Minibinder variants against a DUF2173 family protein

Target sequence: MATLSKLKELMSIPGAVAAGEFSDDGRLLAYYGDIDEKSAEIAAMMCAANKMMGNMQAKGWSAYTGKDGFYPVIGFAVAGGKYAACIMGNVGVFVELDKADFDKIFETLSKFI

Starting minibinder, 67 residues: MNFFGYEIILLELKDRTVIIYAPSRPGLEKELEKLRGKGTLNDVFRVLREFSESPSDIYFVNILKPQ

The predicted pose of the binder on its target:
């Protein structure tokens, strides 16, 4: 389980709304921020599903091209409306899209894997 | 590549390689290709938002393992 100190550090990112940790099967392990627990549980399921989808799609690209360099996926972002979810490993942060610095977000996430 | 109205683009940026999934829009692929070798993630999302036609548009960007 990730420590709350790591999740609190993610909350220092401009535009960050909430941060959390999830299991590969979509269970919420920890969370911090402007989100209730029920919403965080839903987010954990969605992050795990998107992680699985992204990995499967990258395997398809590797098979099509014959190159292993397109796999594995180490992180992803899903953006729509006002927000983005940014994930590396089993840790993610939700950010306001207008305020997001995606390069800083993924630099920060990479520290906690 | 265009797949059922979505553009799927494998793009080597300055510091990382990404796979971009976005609603297909005229000019989008051309603008993203300008970032090859030199752009950042912020540049990618700036372009995606510039070409957005609906608040319900969803973008998915995979971050690949460095070489």
């Amino acid at each position: 389980m990730a420590t709350l100190s790591k999740l609190k550090e993610l909350m220092s990112i401009p535009g960050a709304v909430a941060a959390g940790e999830f299991s590969d099967d979509g269970r919420l392990l920890a969370y911090y921020g402007d989100i209730d627990e029920k919403s965080a549980e839903i987010a954990a399921m969605m992050c795990a599903a998107n992680k699985m989808m992204g990995n499967m799609q990258a395997k398809g690209w590797s098979a099509y091209t014959g190159k292993d360099g397109f796999y594995p996926v180490i992180g992803f972002a899903v953006a729509g409306g006002k927000y983005a979810a940014c994930i590396m490993g089993n840790v993610g942060v939700f950010v306001e899209l207008d305020k997001a610095d995606f390069d800083k977000i993924f630099e920060t996430l990479s520290k906690f894997i | 590549m265009n797949f059922f109205g979505y553009e799927i683009i494998l793009l080597e940026l300055k510091d990382r390689t990404v796979i971009i999934y976005a609603p297909s829009r005229p000019g989008l692929e051309k603008e993203l290709e300008k970032l090859r070798g030199k752009g950042t993630l912020n540049d990618v999302f700036r372009v995606l938002r510039e070409f957005s036609e609906s608040p319900s548009d969803i973008y998915f960007v995979n971050i690949l393992k460095p070489q």

The site on the DUF2173 family protein centres on a strand running from Ile74 to Gly80, which pairs with the binder's fourth strand through backbone hydrogen bonds. On one side, the binder's sheet meets target Met53, Gln57, Trp61 and Phe70. On the other, its second helix lies against target Phe102, Asp103 and Phe106.

All structures and binding changes here are computational predictions, unconfirmed by measurement. Each variant is made from the running best and compared with it, and mutations carry forward only when computed binding goes up.

With T40R/N42I, computed binding stays about level with the start. Binder Thr40, just before the second helix, and Asn42, within it, both hydrogen-bond to target Asp103, and Asn42 also bonds to target Asp101 and the Phe102 backbone. Arg40 only grazes Asp103, and Ile42 keeps just the backbone bond to it. The contacts do not explain why these losses cost so little.

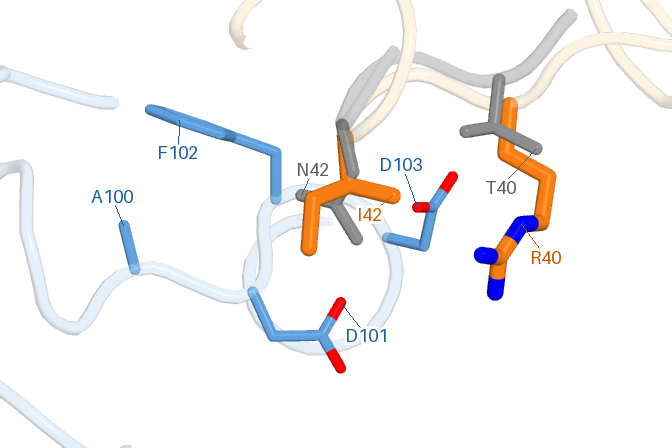
T40R/N42I beside target Asp101, Phe102 and Asp103, with old side chains gray, new ones orange and target residues blue. Only one of the repeated predictions is pictured each time, with dashes for its possible hydrogen bonds; the description keeps to bonds found in a majority of the models.

D57T makes no appreciable difference in silico. Either side chain in this binder loop only brushes target Ala79, Gly80 and Gly81, so the negative charge probably contributes little.

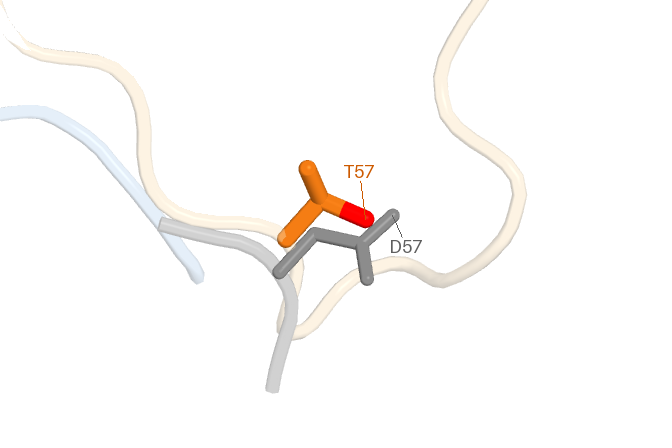
D57T, with no target residue near enough to be drawn.

I63L performs much like the start in silico. Leucine keeps the fourth strand's backbone bonds to target Ile74 and Gly75 and still rests against Gly75 and Phe106, though it loses the packing with Ile74. Either aliphatic shape seems to serve.

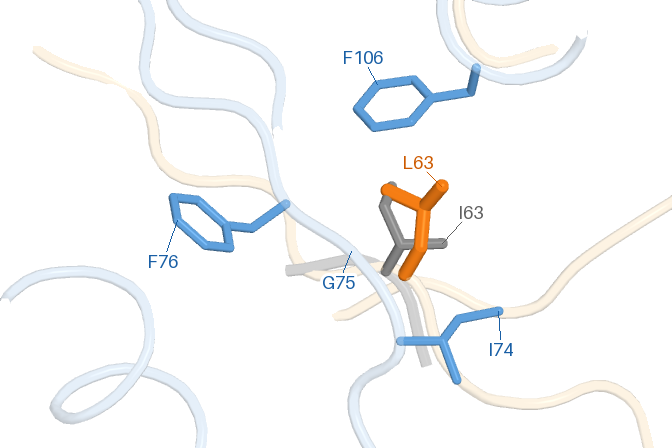
I63L with target Ile74, Gly75, Phe76 and Phe106.

With K65P, computed binding goes up, and this variant becomes the running best. Binder Lys65, just past the fourth strand, lies against target Pro72 and Ile74 and forms a backbone hydrogen bond with Pro72. Proline loses the bond but keeps the packing, while neighbouring binder Leu64 gains contact with target Tyr71 and Pro72. The ring may hold the strand's end in a shape that suits this target loop.

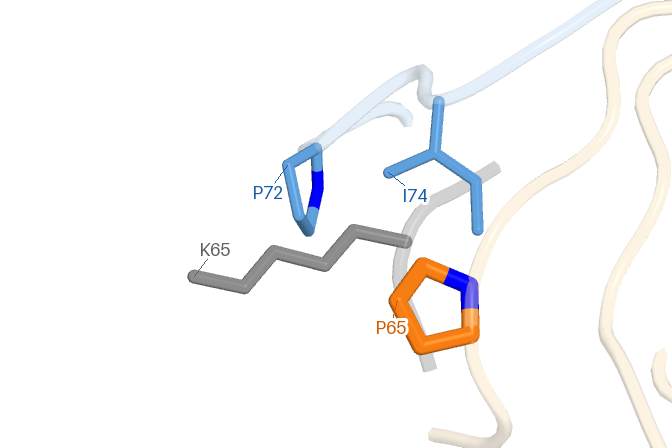
K65P with target Pro72 and Ile74.

T40S/F45Y underperforms the running best by a wide margin in silico and is dropped. Binder Ser40 preserves the hydrogen bond to target Asp103. On the second helix, Phe45 sits against target Ala77, Ala79 and Phe102, whereas Tyr45 loses Ala77. A hydroxyl fitting poorly into this nonpolar patch is a plausible cause, although neither mutation is tested alone.

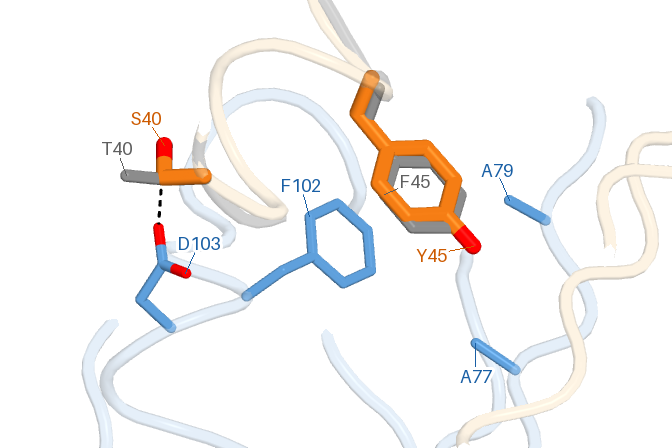
T40S/F45Y with target Ala77, Ala79, Phe102 and Asp103.

I8S outperforms the running best in silico and is carried forward with Pro65. Ile8, on the binder's second strand, leans on target Trp61, while serine hydrogen-bonds to both Trp61 and Gln57. Binder Leu10 and Ile19 also gain contact with Trp61. The small polar side chain may satisfy these target groups while letting its hydrophobic neighbours settle against the helix.

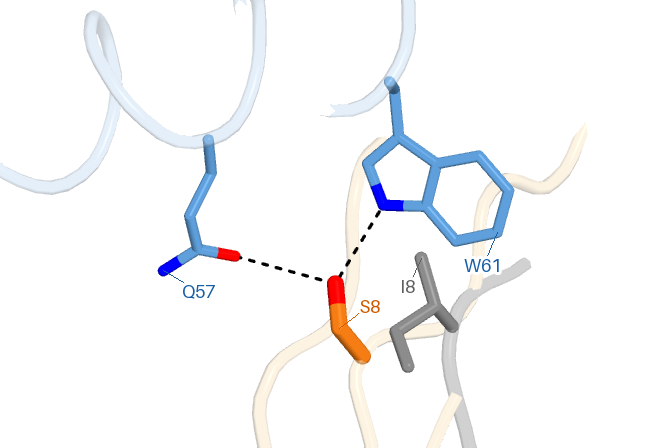
I8S with target Gln57 and Trp61.

R49K leaves computed binding about where it was. Arg49, on the binder's second helix, touches target Leu97 and forms a salt bridge with Asp98, but lysine makes no lasting target contact. The bridge appears to be worth little, as is common where water competes for the charges.

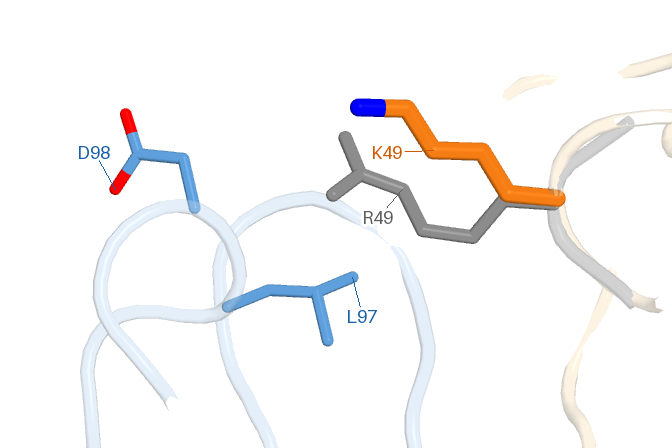
R49K with target Leu97 and Asp98.

Y21T roughly matches the running best in silico. On the binder's third strand, tyrosine's packing against target Met53 and Gln57 gives way to a hydrogen bond from threonine to Gln57. Binder Asn62 also bonds to Gln57, so the polar gains may offset the lost ring.

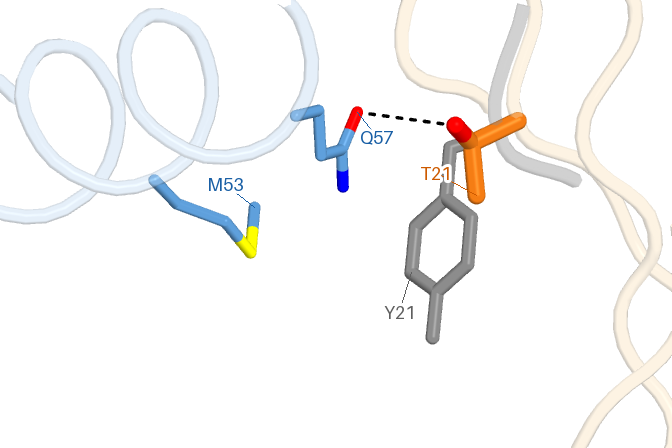
Y21T with target Met53 and Gln57.

With S8P/P65K, computed binding goes down, and the pair is set aside. Binder Pro8 touches target Trp61 and Phe70 but cannot make serine's hydrogen bonds, and proline generally sits poorly within a strand. Lys65 regains the backbone bond to target Pro72 but lacks proline's contact with Phe70. Each mutation removes a previously favourable residue, so both may contribute.

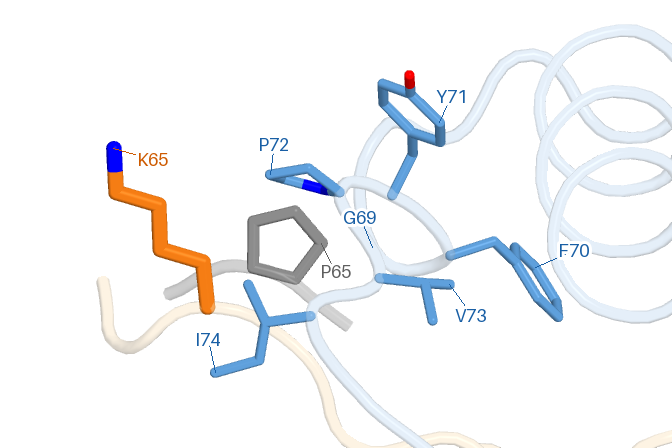
P65K beside the target segment from Gly69 to Ile74.

V61G has little effect on computed binding. This fourth-strand residue pairs with target Ala77 through its backbone, and glycine does the same. The valine side chain therefore seems dispensable at the interface, although glycine usually makes a strand less stable.

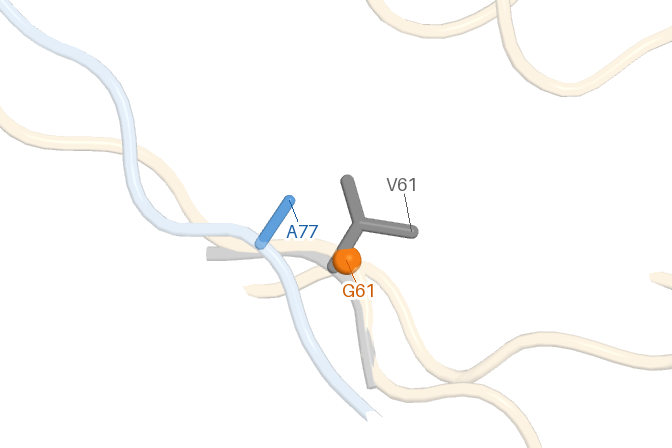
V61G with target Ala77.

For L10F/P65K, computed binding goes down sharply, and neither mutation is kept. On the binder's second strand, Phe10 meets target Trp61 and Phe70 just as leucine does. Lys65 again trades contact with target Phe70 for the Pro72 backbone bond, and binder Gln67 also leaves Phe70. Losing the proline and crowding by the larger ring could both matter, but the contacts do not account for the size of the drop.

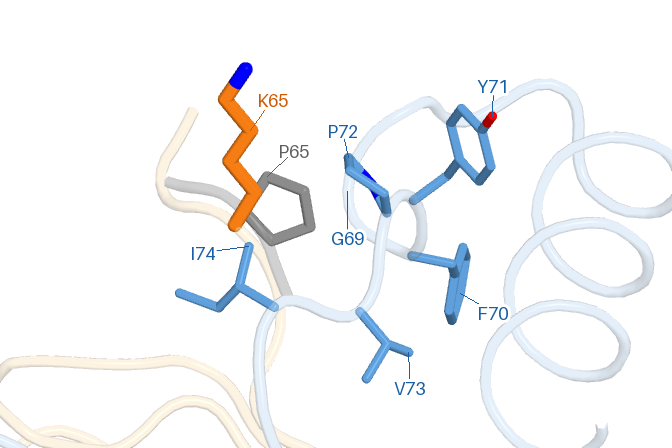
P65K with target residues including Phe70, Pro72 and Ile74.

I58L is about even with the running best in silico. Isoleucine, in the loop before the binder's fourth strand, only skims target Val78, Ala79 and Gly80, and leucine skims the latter two. There seems to be little packing at stake.

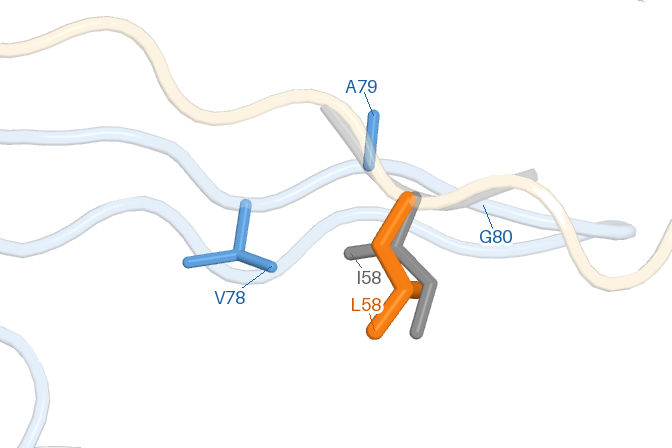
I58L with target Val78, Ala79 and Gly80.

F45M/F60T outperforms the running best in silico, and both mutations join Ser8 and Pro65. Binder Met45 keeps phenylalanine's contacts with target Ala77 and Phe102 but gives up Ala79. On the fourth strand, Phe60 reaches target Asn50, Met53 and Val78, whereas Thr60 rests on Phe76. Flexible methionine may fit the nonpolar patch more easily, and threonine, which favours strands, may ease the pairing. Their contributions cannot be separated.

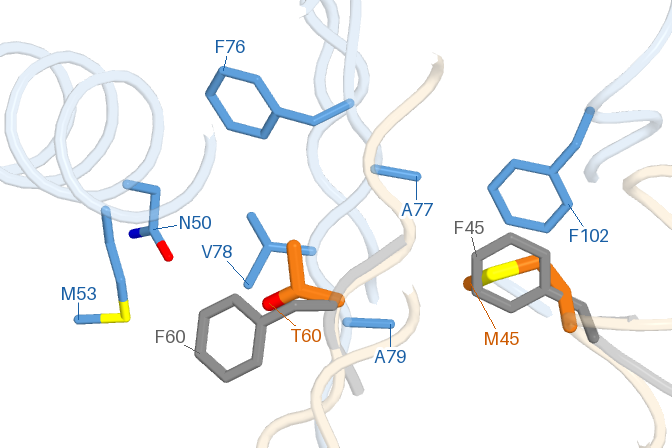
F45M/F60T with target Asn50, Met53, Phe76 to Ala79, and Phe102.

Computed binding holds roughly steady with R16H/N42T. Arg16, in a binder loop, has only glancing contact with target Asp103 and Phe106, and histidine has none that persists. Binder Thr42 loses asparagine's contacts with target Asp101 but retains hydrogen bonds to Asp103 and the Phe102 backbone, preserving much of the polar network.

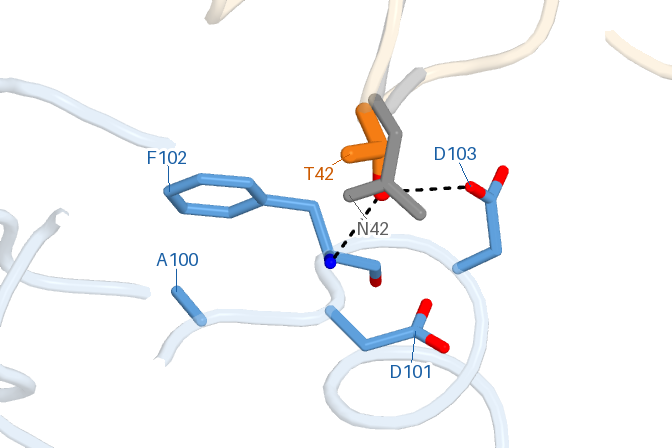
N42T with target Ala100, Asp101, Phe102 and Asp103.

Y21H/N62V is on a par with the running best in silico. Binder His21 stays against target Gln57 but loses Met53, while Val62, on the fourth strand, keeps target Val73 and adds Gly54. The changes may cancel, or each may be minor.

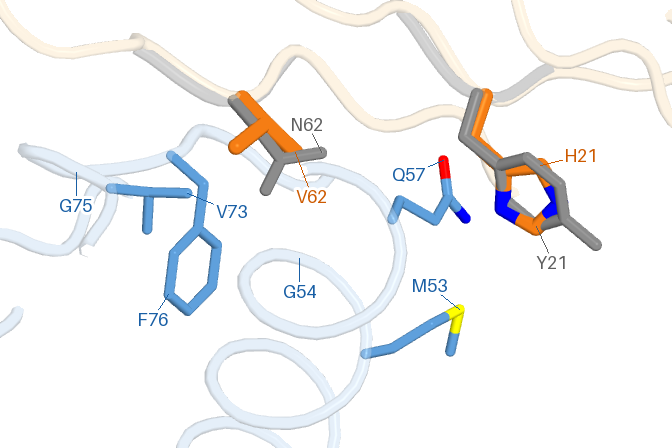
Y21H/N62V with target residues including Met53, Gly54, Gln57 and Val73.

N62S leaves computed binding essentially unchanged. Serine touches target Val73 as asparagine does, suggesting that this binder position has no particular need for the amide.

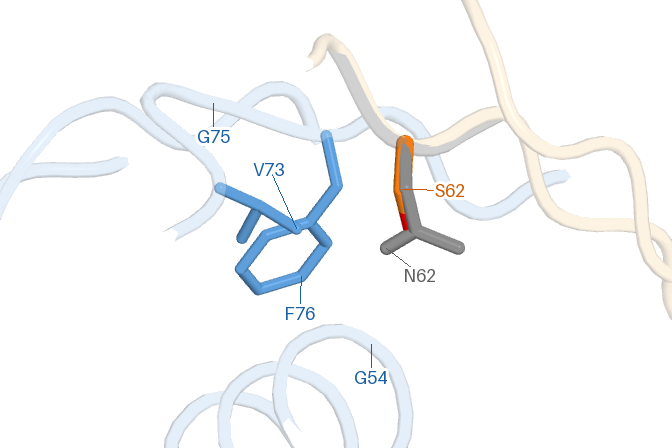
N62S with target Gly54, Val73, Gly75 and Phe76.

The best design overall carries I8S/F45M/F60T/K65P. It far outperforms the start in silico, and its interface is predicted with confidence.

Final sequence: MNFFGYESILLELKDRTVIIYAPSRPGLEKELEKLRGKGTLNDVMRVLREFSESPSDIYTVNILPPQ

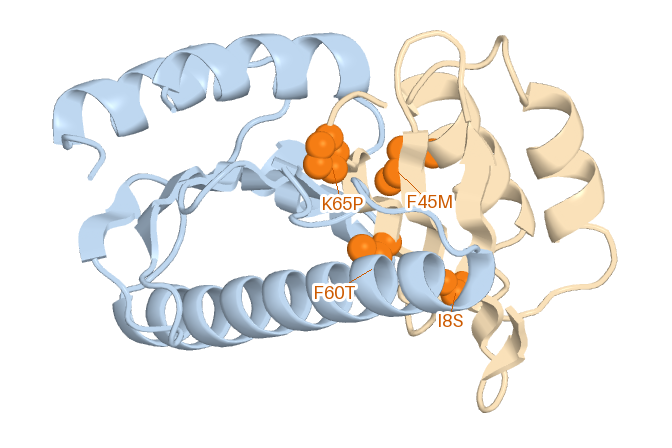
The final complex, with the target pale blue, the binder pale orange and side chains that differ from the start as orange spheres.

The predictions favour a binder that pairs with the target strand through the backbones of residues 59, 61 and 63 and covers the surfaces on both sides. Toward target Gln57 and Trp61, they favour a small hydrogen-bonding serine at binder position 8, with aliphatic Leu10 and Ile19 nearby. Proline suits position 65, against target Phe70, Pro72 and Ile74. Nonpolar methionine at 45, facing target Ala77 and Phe102, is favoured in combination with compact threonine at 60. Binder Leu41 covers target Phe102 and Phe106 but is never varied.

Binder positions 16, 21, 42, 49, 57, 58, 61, 62 and 63 tolerate the substitutions tried, even where a salt bridge or side-chain hydrogen bond disappears. The predictions argue against lysine in place of Pro65. They also caution against tyrosine at 45, proline at 8 and phenylalanine at 10, though each of these appears only alongside another mutation.